A minibinder against an EthD domain-containing protein

The surface this binder covers lies where helices meet the β-sheet of an EthD domain-containing protein from Alphaproteobacteria. It is largely hydrophobic, built from leucine, valine, isoleucine, methionine and alanine, with polar and charged residues alongside.

Target sequence: MIRLTVIYNVPANAAAFDAHYRDVHCPLVDKMPKVQGFSFSRGAVTSSDAAKPVHLVAYLDYASMADLEASLNSEAGKAAVADVANFADGGVTILTAEI

Starting binder, 84 residues: NPFEGLTPEERERRLRQQRAVFEIFVRIDYRRFKKRAKSDPNLKGLSEKEIRKLFMKEYPESYVEEFNISEEKFDELAEKYLSQ

This is the structural model for those sequences.
Amino acid sequence: MIRLTVIYNVPANAAAFDAHYRDVHCPLVDKMPKVQGFSFSRGAVTSSDAAKPVHLVAYLDYASMADLEASLNSEAGKAAVADVANFADGGVTILTAEI
Amino acid sequence: NPFEGLTPEERERRLRQQRAVFEIFVRIDYRRFKKRAKSDPNLKGLSEKEIRKLFMKEYPESYVEEFNISEEKFDELAEKYLSQ
């Protein structure tokens, strides 16, 4: 199992972030192929690194790296990735790991 | 060196994971760059190809350091992921 983790830093406008994430971004992610699970943090996120405060953490799980690669290269995957630029003005950190 | 001592198979797996992260970042950064360029009076008239060339000239330093790749490898990967 491969987990893609997306860590969103605190944005300029948290309410606008949340509305766009819920109403626009999540539907785009839901169209992505080969995703075994999609979840994200609810409420406040606590971080030990006060210099990089985190607003939301999302998880996409795939059966393999091949499935993750195919998902990102799909039309739906390209649309979801491009949409991140529309709401994530605080920056992102992206991790891949075997779980 | 995180690749030291790895078998060829382990090294390939780590590189595939790194490439997936690179692809996501370069697509996000390029989308942000295009949005800024559309708002900049000095850049508004540029074609998408000209804007992509400018992006690739501006961004390699952070990618070279973060992903431990050469500028030539950045050019190769960014062209691959952004020309589609």
């Amino acid at each position: 199992m491969i987990r893609l983790t997306v860590i969103y830093n605190v944005p300029a406008n948290a309410a606008a972030f949340d509305a766009h994430y819920r109403d626009v971004h999540c539907p785009l992610v839901d169209k992505m192929p080969k995703v075994q699970g999609f979840s994200f943090s609810r409420g406040a996120v606590t971080s030990s690194d006060a210099a990089k405060p985190v607003h939301l953490v999302a998880y996409l799980d795939y059966a393999s790296m091949a499935d993750l690669e195919a998902s990102l290269n799909s039309e739906a995957g390209k649309a979801a990735v491009a949409d991140v630029a529309n709401f994530a003005d605080g920056g992102v950190t992206i991790l891949t790991a075997e779980i | 060196n995180p690749f030291e001592g790895l078998t060829p198979e382990e090294r390939e797996r780590r590189l595939r994971q790194q490439r997936a992260v690179f692809e996501i970042f370069v697509r996000i950064d390029y989308r942000r760059f295009k949005k800024r360029a559309k708002s900049d009076p000095n850049l508004k008239g540029l074609s998408e190809k000209e804007i992509r060339k400018l992006f690739m000239k501006e961004y390699p330093e952070s990618y070279v350091e973060e992903f431990n790749i050469s500028e030539e490898k950045f050019d190769e990967l960014a062209e691959k992921y952004l020309s589609q």

The binder starts with its first helix against this surface. Its V21, I24, F25 and I28 cover target L4, L72, V84, V92 and I94, while its R16, Q17, R27, R31, R32 and K35 make the surrounding contacts. No experiment stands behind these structures or binding outcomes; all are computed predictions. Each step makes one substitution in the baseline, the best design so far.

1. With R16→M, interaction with the target is predicted to be disfavoured. The arginine lies against target M65 and forms a salt bridge with target E69. The variant cannot be placed reliably, but methionine keeps a long nonpolar chain and drops the charge, so the missing salt bridge is the likely cost.

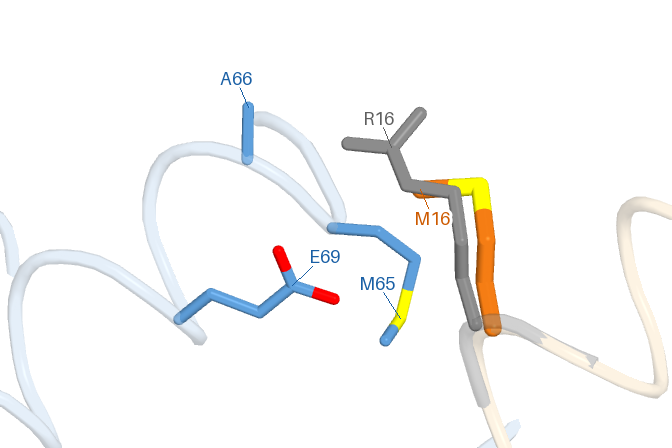
R16→M beside target M65, A66 and E69, with the old side chain in gray, the new one in orange and target residues in blue. Each close-up shows one of several predicted models, with close polar atoms joined by dashes; the text follows the consensus of the predictions, so the two can differ.

2. Following R16→E, predicted affinity falls sharply from the baseline. Again there is no dependable pose. Glutamate would put a negative charge beside target E69, and turning attraction into repulsion plausibly explains why it fares worse than methionine.

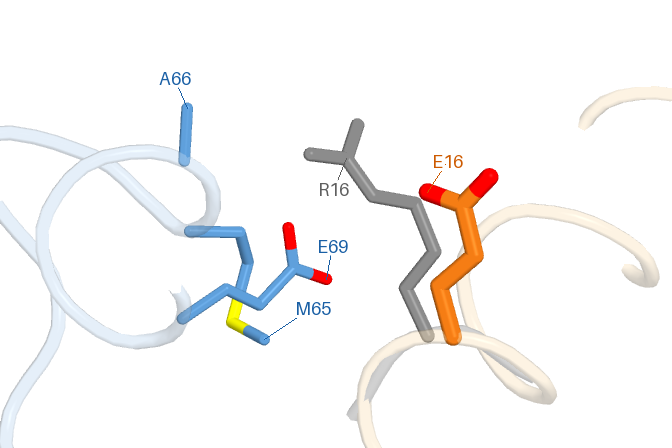
R16→E laid onto the earlier design's pose, near target M65, A66 and E69.

3. The I28→N substitution severely compromises predicted affinity. Isoleucine rests on target V84, in the hydrophobic part of the site. The variant's placement is uncertain, but an amide here would probably have to shed water without finding hydrogen-bond partners in return.

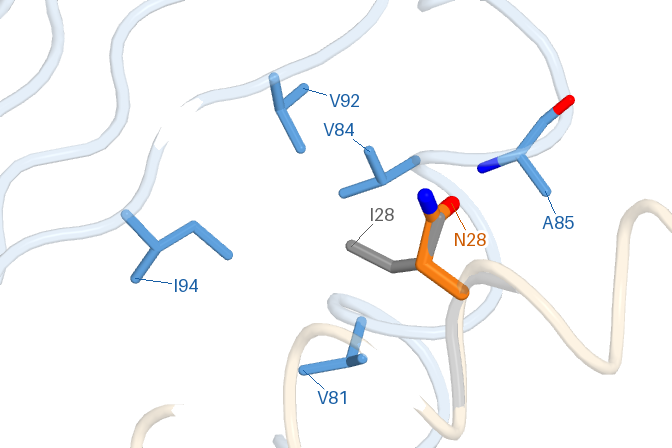
I28→N laid onto the earlier design's pose, among target V81, V84, A85, V92 and I94.

4. For R27→W, the computed verdict is a large loss. Arginine runs along target K78 and V81 and hydrogen-bonds to the backbone of target L72, although its charge sits close to the lysine's. Tryptophan yields no trustworthy pose; its rigid rings may not fit where a flexible chain does.

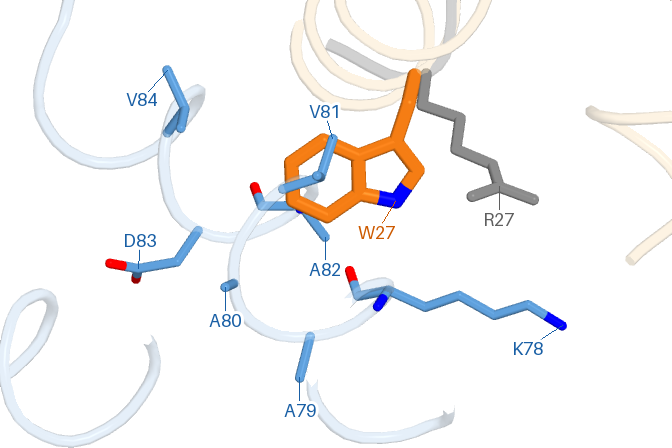
R27→W laid onto the earlier design's pose, along target K78 to V84.

5. The I24→V variant is expected to associate far less readily than the baseline. Isoleucine touches target L4, L72 and I94, spanning sheet and helix. Valine is only one carbon smaller, yet the model no longer settles on a binding mode, which suggests that this spot needs isoleucine's reach.

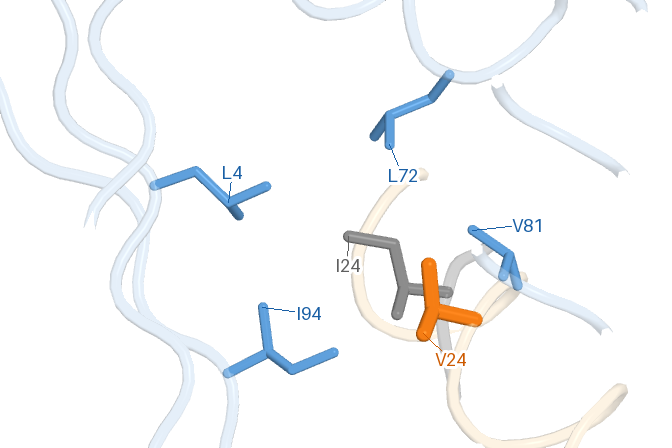
I24→V among target L4, L72, V81 and I94.

6. What R27→S does to this binder is lower its predicted affinity steeply. No reliable pose emerges, and serine is presumably too short to lie along target K78 and V81 as arginine does. Neither a bulky ring nor a small polar group replaces it, and the starting design remains the baseline.

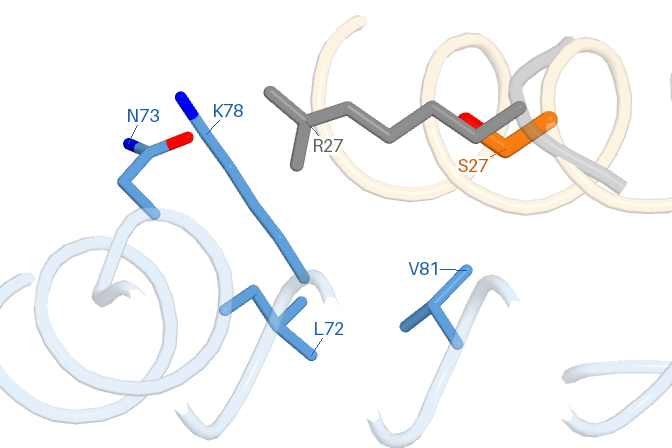
R27→S near target L72, N73, K78 and V81.

7. With E23→N, interaction with the target is predicted to be favoured. Glutamate only grazes target L72 and N73, whereas asparagine hydrogen-bonds to that N73. Binder R27 also ceases to hold its charge close to target K78. Either change could contribute, and N23 joins the baseline.

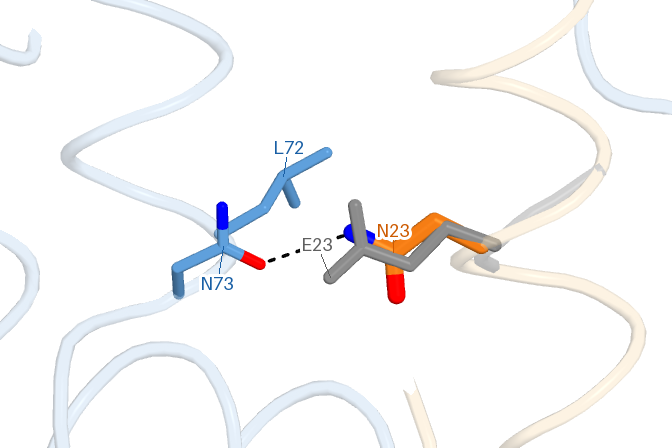
E23→N beside target L72 and N73.

8. Following R32→I, modelled affinity decreases relative to the new baseline. Both side chains contact target A85, but only arginine can donate a hydrogen bond to the backbone of target A88. Binder K35 also loses a bond that it makes in this baseline to the backbone of target A85. Nonpolar contact alone seems insufficient here.

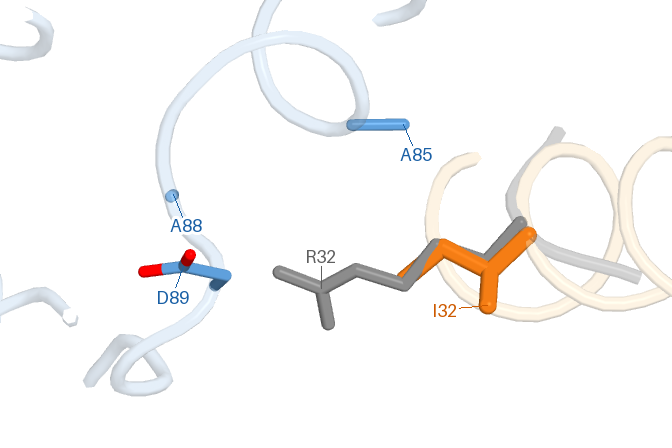
R32→I near target A85, A88 and D89.

9. The R16→G substitution weakens predicted binding. Glycine hardly reaches target M65 and E69, so arginine's packing and salt bridge both go, as does the bond from binder K35 to target A85. Glycine may also loosen the helix, but what all three replacements at this position share is the loss of positive charge.

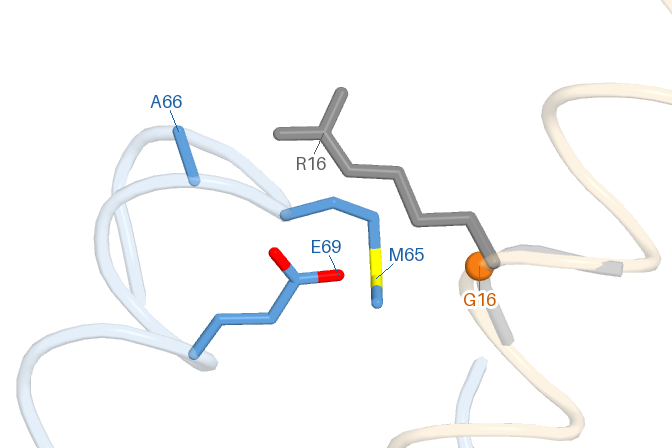
R16→G beside target M65, A66 and E69.

10. For V21→F, the prediction is a loss. Valine contacts only target I94; phenylalanine reaches target L4, L72, I94 and T96, and the binder shifts. Binder R13, A20 and I24 gain contacts with target A66, L72 and V81, respectively. However, binder R16 leaves target M65, binder Q17 leaves target T96, and binder N23 loses its bond to target N73. The ring appears to make room for itself at the expense of more useful interactions.

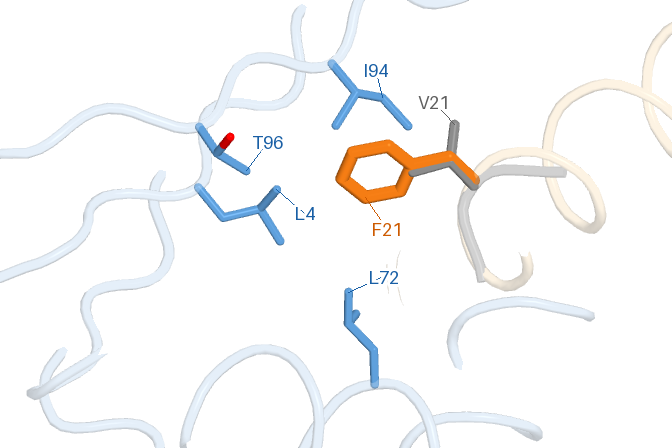
V21→F with the old binder laid onto the new pose, among target L4, L72, I94 and T96.

11. The R32→G variant is expected to bind less readily than the baseline. Contact with target A85 dwindles, the bond to the backbone of target A88 disappears, and binder K35 again releases target A85. Taken with the isoleucine result, this points to arginine's polar tip as the useful part.

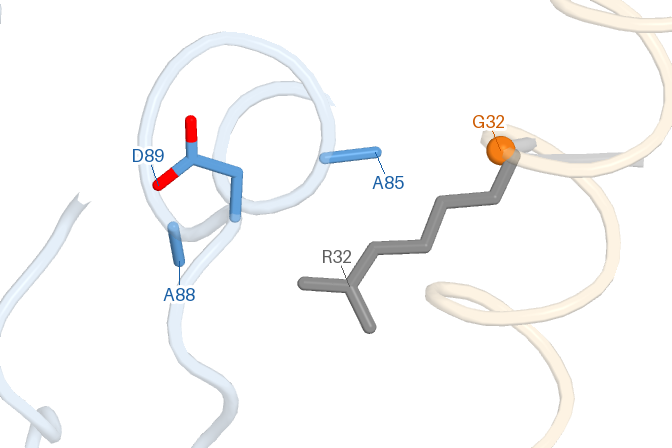
R32→G near target A85, A88 and D89.

12. The effect of A20→M is to lower computed affinity. Alanine just brushes target M65, L68 and L72, while methionine presses against all three and target E69. Meanwhile binder Q17 loses its contact with target T96. Crowding is a possible reason; as with phenylalanine next door, touching more of the target does not ensure a better design.

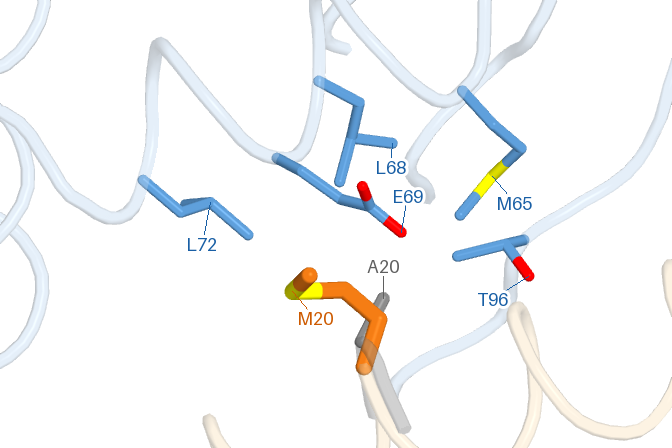
A20→M among target M65, L68, E69, L72 and T96.

13. With V21→A, the modelled interaction becomes more favourable. Alanine gives up valine's contact with target I94 and makes no lasting one of its own. Elsewhere, binder Q17 gains a hydrogen bond to the backbone of target T96, and binder I24 and I28 both reach target V81. Binder R27 and K35 lose their bonds to the backbone of target L72 and A85, so those two bonds look dispensable. A smaller side chain probably lets the helix seat better, consistent with the phenylalanine result. A21 is carried forward.

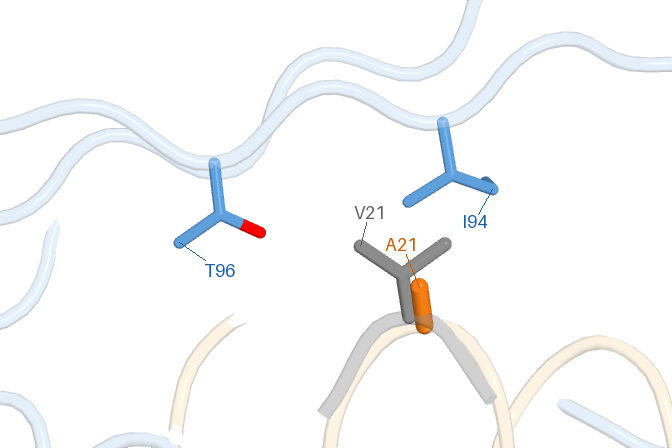
V21→A beside target I94 and T96.

14. Following I24→L, predicted affinity drops far below the baseline. Isoleucine now contacts target L4, L72, V81 and I94, and the leucine variant has no convincing placement. Leucine keeps the volume but moves the branch, while valine keeps the branch but loses volume, so the site seems to select for both size and shape.

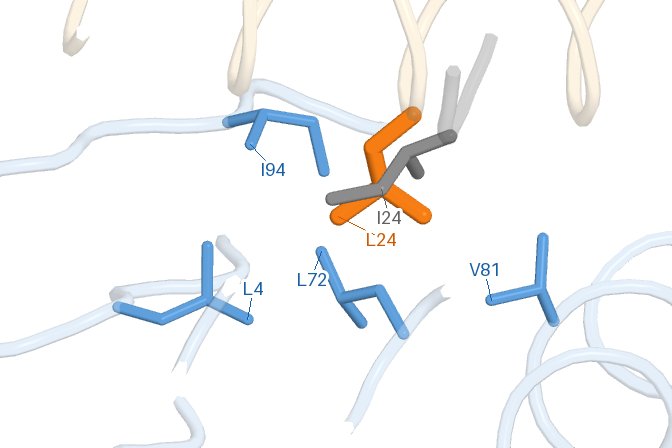
I24→L among target L4, L72, V81 and I94.

15. The R31→A substitution boosts predicted affinity. Arginine lies over target A82 and A85, and alanine keeps only the first of these, so the contacts do not explain the gain. Perhaps a small, helix-favouring residue costs less than immobilising a long charged one that has no salt bridge. A31 enters the baseline.

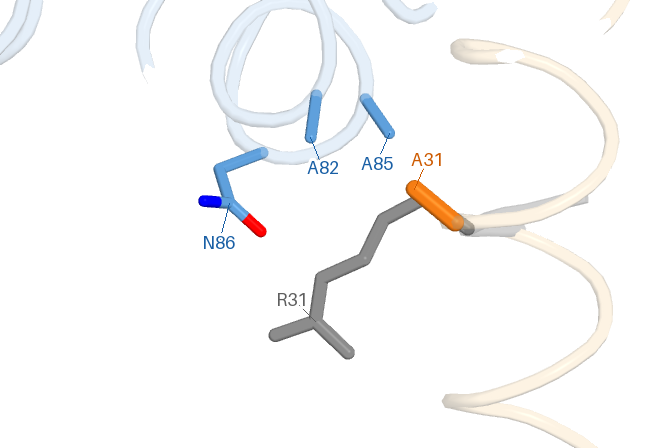
R31→A near target A82, A85 and N86.

16. For N1→S, the computed verdict is roughly neutral. This position is in the loop at the binder's N terminus, where neither asparagine nor serine keeps any persistent contact with the target. The baseline retains N1.

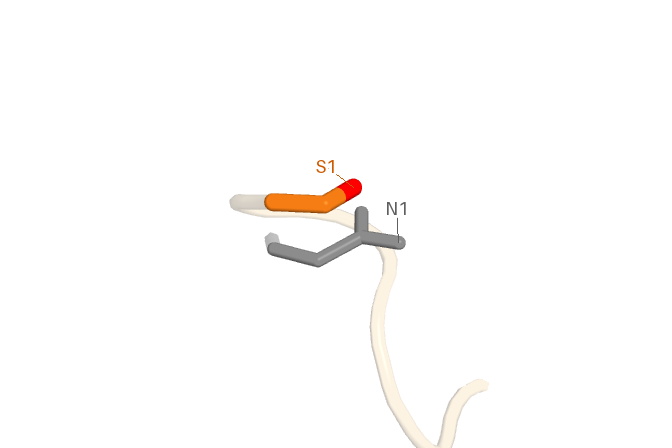
N1→S, with no target residue close enough to be drawn.

17. The R27→M variant is predicted to associate less readily than the baseline. Methionine lies against target K78 and V81 just as arginine does, so the contacts leave the loss unexplained. It is milder than those from tryptophan and serine, though on a different baseline, hinting that a long flexible chain does part of the job and the charged tip adds something more.

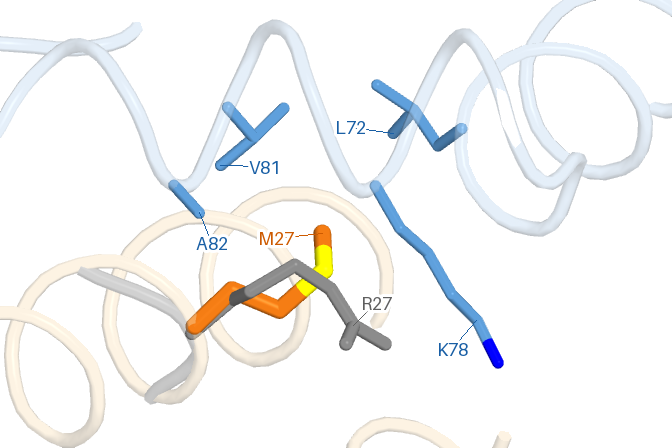
R27→M near target L72, K78, V81 and A82.

The best design is the one from step 15, which carries E23→N, V21→A and R31→A. It is predicted to bind far better than the starting design, and its interface is modelled with confidence.

Final binder: NPFEGLTPEERERRLRQQRAAFNIFVRIDYARFKKRAKSDPNLKGLSEKEIRKLFMKEYPESYVEEFNISEEKFDELAEKYLSQ

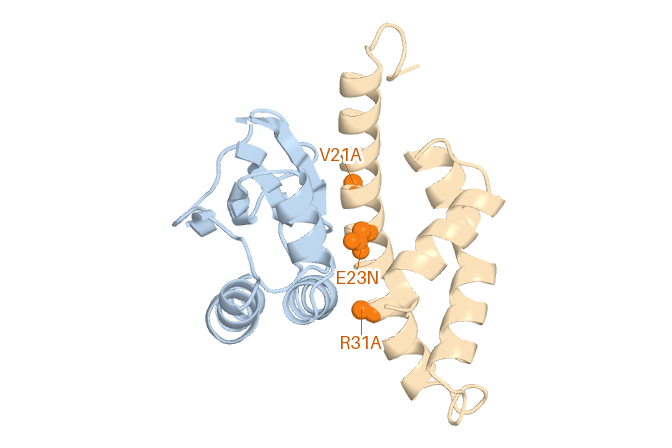
The whole final complex, with the target in pale blue, the binder in pale orange and the side chains that differ from the start as orange spheres.

What the predictions favour against this target is a helix with a closely fitted hydrophobic centre. Binder position 24 wants isoleucine, set among target L4, L72, V81 and I94, and position 28 wants a nonpolar side chain such as isoleucine over target V81, V84 and A85. Binder F25 adds contact with target V92 and I94, though no substitution tests it.

Around that centre, the predictions favour polar residues with specific partners: binder R16 for the salt bridge to target E69, binder N23 for the hydrogen bond to target N73, and binder R32 for the backbone of target A88. Arginine is also the best residue tried at binder position 27, along target K78 and V81. Further hydrogen bonds, modelled but untested, link binder Q17 to the backbone of target T96, binder K35 to target N86, and the backbone of binder Q84 to target K78.

At binder positions 20, 21 and 31, the predictions prefer alanine to the larger residues tried. They argue against bulk at 20 or 21, a polar residue at 28, giving up the arginines at 16, 27 or 32, an acid facing target E69, and even conservative substitutions of binder I24.